# Fitting a helical minibinder to a CBS domain

The site on this CBS domain-containing protein, from unclassified Candidatus Omnitrophota, poses a problem of mixed chemistry. Leucines, valines and isoleucines offer hydrophobic surface, but arginines and glutamate lie among them. A binder must cover the nonpolar patches while leaving the charged groups either a partner or access to water.

Target sequence: MKLKDILKVKGSKVWTVKTNQPVREALKILVDQKIGALLVLDEKERIVGIVSERDIVRGCHQNLKTLDAMPVSQLMTKEIVIGSPEDETSYIMGVITHKRVRHIPVVSEGRLQGIVSIGDVVKSVIEDSQYEIHYLKEYISGSGQSQ

Starting binder, 73 residues: MTEEEIIEKLLELLEPQAEFYKDKKGKISDENAEYIKENIAESLEEIKEYMKENGLATPAPMELYYKIKRLLQ

A model of the two together, with the target as the first chain:
Amino acid sequence: MKLKDILKVKGSKVWTVKTNQPVREALKILVDQKIGALLVLDEKERIVGIVSERDIVRGCHQNLKTLDAMPVSQLMTKEIVIGSPEDETSYIMGVITHKRVRHIPVVSEGRLQGIVSIGDVVKSVIEDSQYEIHYLKEYISGSGQSQ
Amino acid sequence: MTEEEIIEKLLELLEPQAEFYKDKKGKISDENAEYIKENIAESLEEIKEYMKENGLATPAPMELYYKIKRLLQ
């Protein structure tokens, strides 16, 4: 299964904010849309970062009293790992764990195709191997209790 | 937003992730399950420490904290 297959099921909608928008706007979108991250765009619509609940949690240690008015650019993660629509989900799962990232923008030929979360990739891996995993669990249970 | 509202919303974002973890942990490798749990737990414990340091560890947010923590077990 490839990242493009995930986007076909999940949809390709990507929620965004601008660098100068306050954290309260980012948090509102995250909660209202029930999503884990937003892409951060500059004035020229370039992808300059990702902001997630983890970034906001880290910002609490800086100054909670001003946190919600703070520009997103102060908290965003600037090191972005980009995926291709043709990347295998198993490969991307390895990238996620090795680089400790949670969200991967999917880009092809300079155009944003969507964003996948660690949850999207995990769900995809489960659904691809769901039949095999189910069979193995039944086999193990039927043949004895190897723990 | 108040400090309390910010904390509550952050916990609200973690709760569905913990529910996903609990539902899927027996269906994926232990290594992948641990990575997902670890990511949630890191944010959860940072929020708890922040609440304690700032007098925000009141019953309502702490109840949600413990609910999420139980989902991660």

All structures and binding effects described here are computed, and none has been measured. Each step makes substitutions in the template, the best binder so far, and is judged against it. The binder meets the target mainly through its first two helices.

## Helix 2 and its neighbors on helix 1

Step 1 is Y50E, replacing a helix 2 tyrosine that rests against target C60 and L64. The variant is less likely to bind, by the model, and the template is kept. No reliable placement on the target emerges. Losing the ring's nonpolar cover may be costly in this template, but there are no new contacts to check that against.

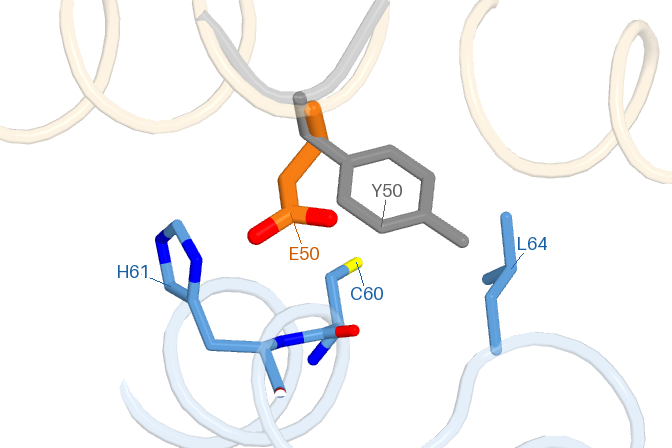
Y50E laid onto the earlier design's pose near target C60, H61 and L64, with the old side chain gray, the new one orange and target residues blue. The close-ups each come from a single predicted structure, whose polar contacts are dashed; only those that persist from model to model count as bonds in the text.

Step 2 combines K9Y+K24Y+Y35F+N39M. On helix 1, K9 lies against target L27 and V31, and K24 against target I126. On helix 2, Y35 contacts target I96, T97, R100 and I118 and hydrogen bonds to the target backbone at I96 and V101, while N39 meets target R102 through packing and a backbone hydrogen bond.

The combination is predicted to boost binding and becomes the template. Y9 and M39 keep their predecessors' partners, Y24 adds target K123, and F35 keeps its packing but gives up the hydroxyl's hydrogen bonds. Binder Q17 also gains a hydrogen bond to target E53. Less polar side chains plausibly suit these patches, though no single substitution can take the credit.

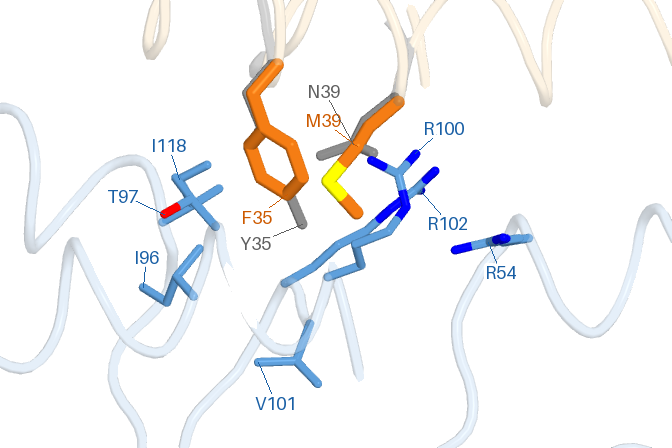
Y35F and N39M with target R54, I96, T97, R100, V101, R102 and I118.

## The hydrophobic face of helix 1

Step 3, L10G, removes a side chain that sits against target E53, I56 and V57. Binding is predicted to diminish sharply, so L10 stays. The model finds no dependable binding arrangement. Glycine probably leaves a cavity at the interface, and its flexibility also tends to weaken helices.

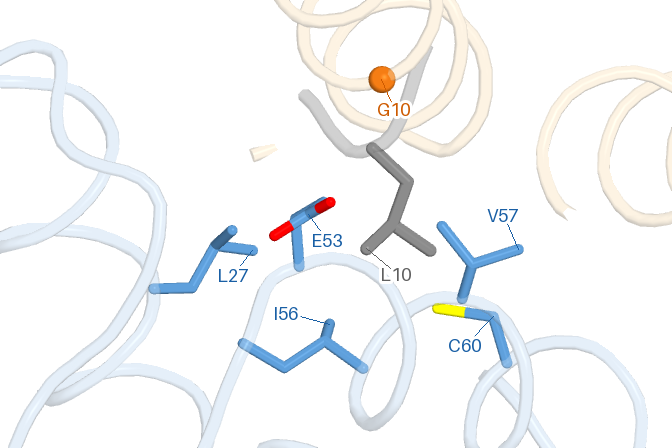
L10G with target L27, E53, I56, V57 and C60.

In step 4 the substitution is F20Q, where the binder's ring covers target G119, V122 and K123. The model rates this variant less likely to bind, and the template retains F20. Glutamine only grazes target G119, although binder I28 picks up a contact with target V122. A target glycine leaves room for a flat ring to lie close to the helix, and a flexible polar side chain seems a poor replacement.

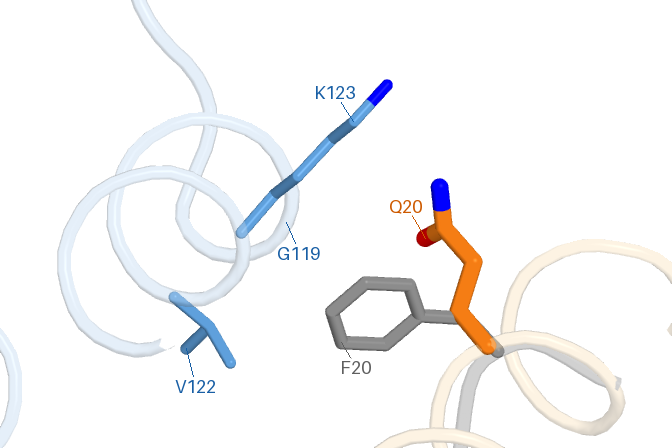
F20Q with target G119, V122 and K123.

Step 5 returns to the leucine against target E53, I56 and V57, with L10F. The predicted result is a large loss of binding, and the template is unchanged. Again the complex cannot be placed with confidence. Taken with glycine, this suggests a space fitted to leucine, which one replacement leaves empty and the other overcrowds.

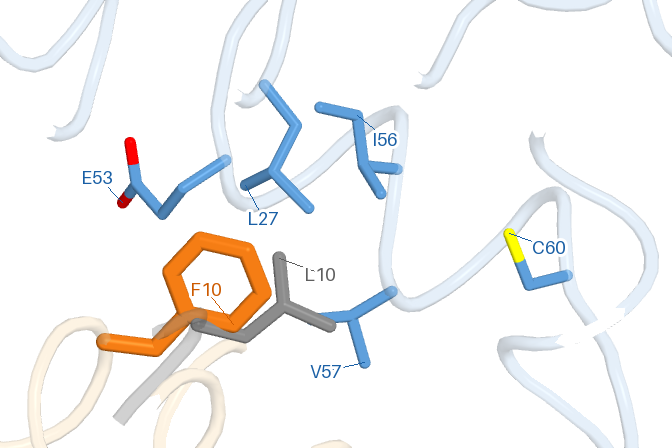
L10F with target L27, E53, I56, V57 and C60.

## Along helix 2 and across the charged center

Step 6 applies Y50E to the current template, in which the tyrosine still touches target C60 and L64. This time it is predicted to boost binding, and it is carried forward. E50 packs against target C60 and H61 and hydrogen bonds to the histidine, while binder I6 and L10 gain contact with target L27.

Only the substitutions of step 2 separate this background from that of step 1. They may hold the binder well enough for glutamate to exploit a polar partner. A substitution's predicted value can therefore depend on the rest of the design.

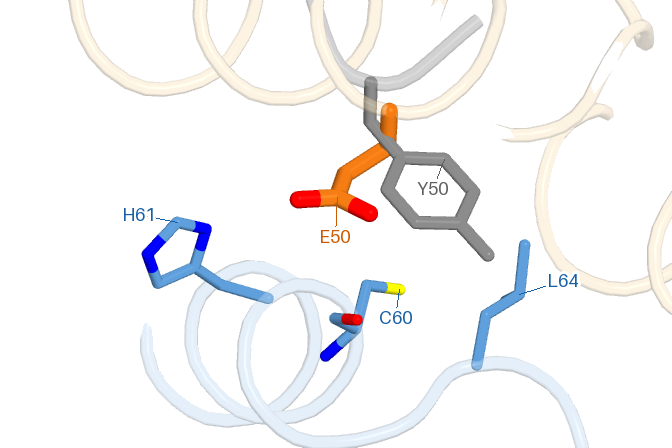
Y50E with target C60, H61 and L64.

Step 7 makes M1P+F35H+E42A+S43D. Binder M1 touches target R24 and D68, with a backbone hydrogen bond to the latter, and F35 sits among target I96, T97, R100 and I118. Binder E42 forms a salt bridge with target R54, and S43 hydrogen bonds to target E53.

By the model, this set is far less likely to bind, and it is dropped. No trustworthy complex results, so the cause is open. Histidine makes a hydrophobic contact more polar, alanine removes a charge pair, aspartate brings negative charge toward target E53, and proline alters the binder's tip. Any of these could contribute.

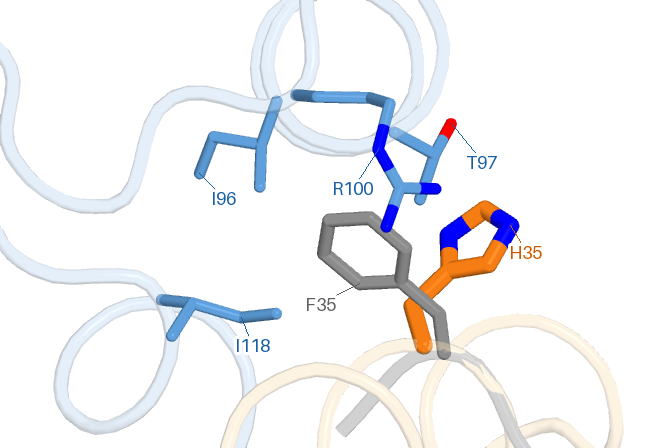
F35H laid onto the earlier design's pose, with target I96, T97, R100 and I118.

Step 8 pairs Q17I+I47L. Binder Q17 hydrogen bonds to target E53, and I47 leans on target V57. The pair is predicted to diminish binding greatly, leaving the template as it is. The model gives no credible placement. Isoleucine cannot replace glutamine's hydrogen bond and could leave target E53 short of partners, but this step cannot separate the two substitutions.

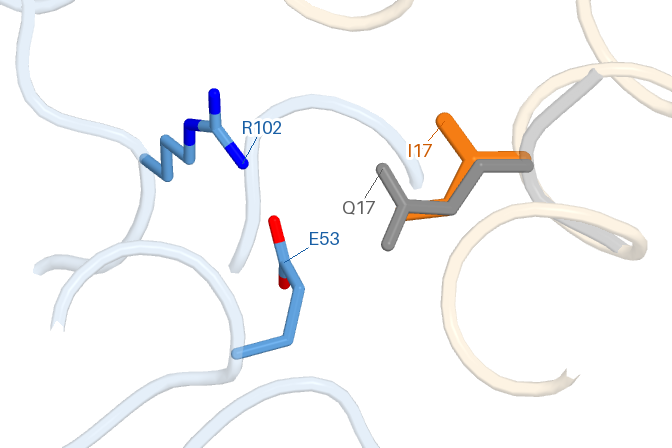
Q17I laid onto the earlier design's pose, with target E53 and R102.

Step 9 is E46M, at a glutamate whose contact in this template is target V57. The model finds the variant more likely to bind, and it becomes the template. M46 touches both V57 and R58 of the target. Methionine is probably a better neighbor than a charged group for valine and for the hydrocarbon stem of arginine. Nearby, binder Q17 gains a hydrogen bond to target R102, while binder S43 loses its bond to target E53.

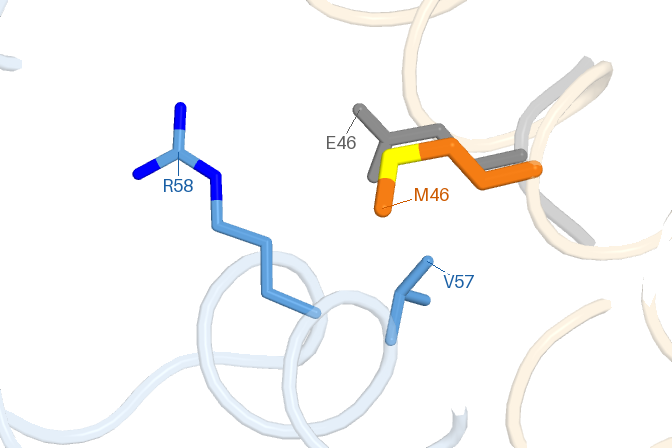
E46M with target V57 and R58.

Step 10 brings N32H+I47L, replacing residues that touch target M93 and V57, respectively. Together they are predicted to boost binding, and both enter the template. H32 spans target M93 and T97, L47 stays on target V57, and binder Y24 and K27 add contacts with target V122 and I126, respectively.

The larger histidine may cover more surface, and leucine favors helices, but neither is tested alone. Since L47 is acceptable here, suspicion for step 8 falls more on Q17I, with the caution that the backgrounds differ.

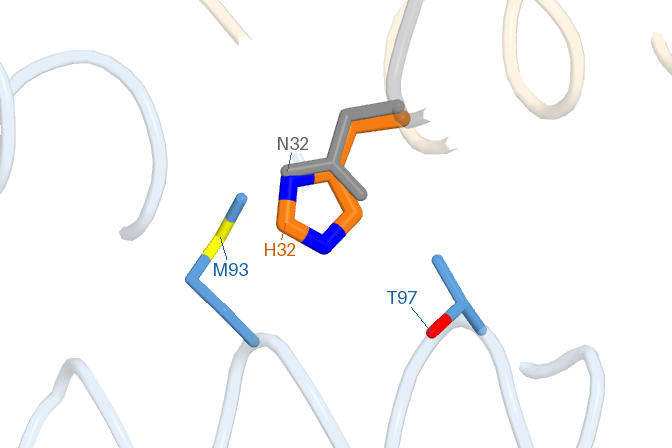
N32H with target M93 and T97.

Step 11, M39D, alters a residue that lies against target R54 and R102 and makes a backbone hydrogen bond with R54. Predicted binding is essentially unchanged, so M39 remains. Aspartate forms salt bridges with both arginines, but other contacts disappear, including the bond from binder Q17 to target R102. Those losses, and the cost of stripping water from charges, may cancel the gain.

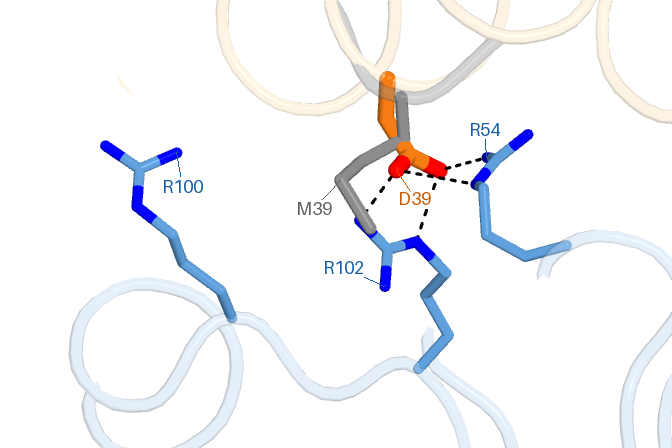
M39D with target R54, R100 and R102.

## The rim around target L64

Step 12 makes N54S, shortening a helix 2 side chain that touches target L64. The variant is about as likely to bind as the template, by the model, and is not adopted. Serine only brushes the leucine. Binder I6 and E50 now contact it, perhaps compensating, and E50 lets go of target H61.

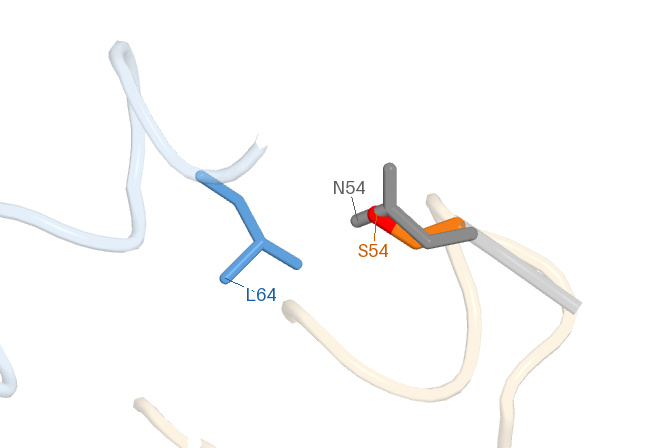
N54S with target L64.

Step 13 lengthens the same asparagine beside target L64, with N54Q. Predicted binding holds level, and the template keeps N54. Glutamine maintains the contact, binder I6 joins it, and the bond from binder E50 to target H61 again disappears. The position appears tolerant of these polar side chains, and that hydrogen bond seems dispensable here, so it may not fully explain step 6.

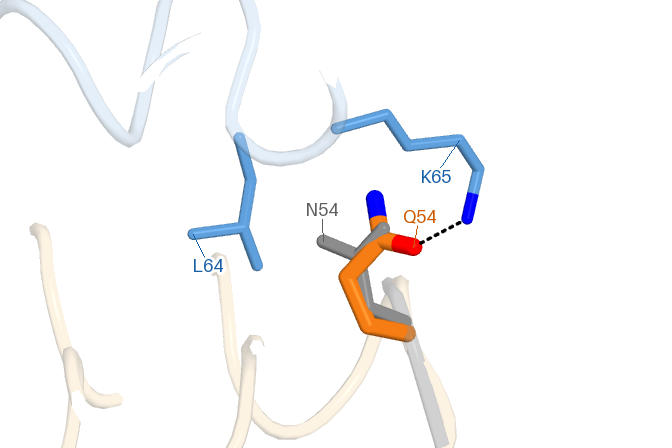
N54Q with target L64 and K65.

## Helix 1 beside target L27 and V31

Step 14 joins E12M+K52E. Binder E12 just skims target V31, and K52 has no lasting contact with the target. The model sees no real change in binding, and neither substitution is kept. M12 also just skims the valine and E52 stays out of the interface, so both probably lie too far out to matter much.

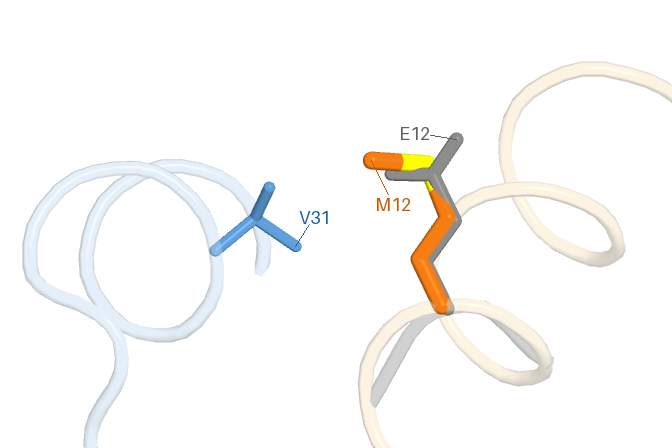
E12M with target V31.

Step 15 is E3L+L13K. Binder E3 lies against target L64 and K65, forming a salt bridge with the lysine, and L13 touches target L30, V31 and E53. A steep decline in binding is predicted, and the template stands.

L3 keeps the packing but cannot pair with the lysine. K13 gains a salt bridge to target E53 but leaves target L30 and V31, and binder M1 and I6 lose contacts with target D68. The new charge pair apparently does not repay these losses, though the cost cannot be assigned to either substitution alone.

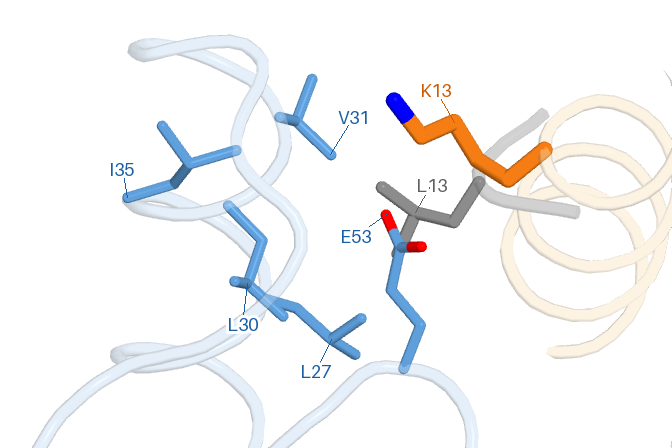
L13K with target L27, L30, V31, I35 and E53.

Step 16, Y9D, replaces a binder ring lying on target L27 and V31. Predicted binding stays about the same, and Y9 is retained. Aspartate touches the same residues. With lysine, tyrosine and aspartate all making these contacts, the position is probably exposed enough to accept varied chemistry.

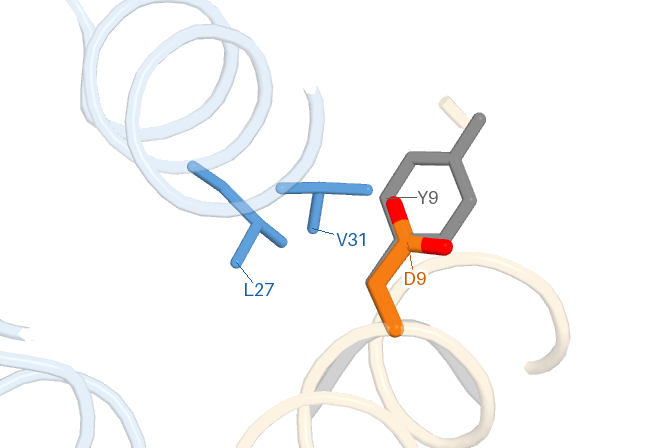
Y9D with target L27 and V31.

## What the target asks of a binder

The best design is the template from step 10, carrying K9Y+K24Y+N32H+Y35F+N39M+E46M+I47L+Y50E. By the model it is far more likely to bind than the starting sequence, and its interface is predicted with confidence.

Final binder: MTEEEIIEYLLELLEPQAEFYKDYKGKISDEHAEFIKEMIAESLEMLKEEMKENGLATPAPMELYYKIKRLLQ

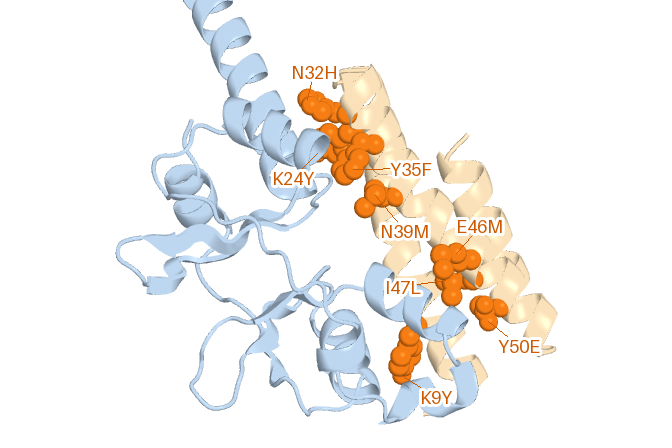
The whole final complex, with the target pale blue, the binder pale orange and side chains that differ from the start shown as orange spheres.

The predictions favor well-fitted hydrophobic side chains. The clearest cases are binder L10 against target I56 and V57, binder F20 over target G119 and V122, and binder M46 beside target V57 and R58. With evidence only from combined substitutions, they also favor binder L13 on target L30 and V31, F35 against target I96 and I118, Y24 near target I126, and H32 by target M93 and T97.

Among the charges, the favored design supplies polar partners: binder Q17 for target E53 and R102, and binder E3, E38 and E42 for target K65, R100 and R54, respectively. None of these is tested alone. Glutamate at binder position 50, beside target H61, is preferred only in the strengthened template. Binder position 39 accepts methionine or aspartate, and positions 9, 12, 52 and 54 tolerate the replacements tried.

The predictions argue against glycine or phenylalanine at binder position 10 and glutamine at position 20. More tentatively, they discourage removing the polar partner at binder position 17 or giving up hydrophobic packing at position 13 for a salt bridge.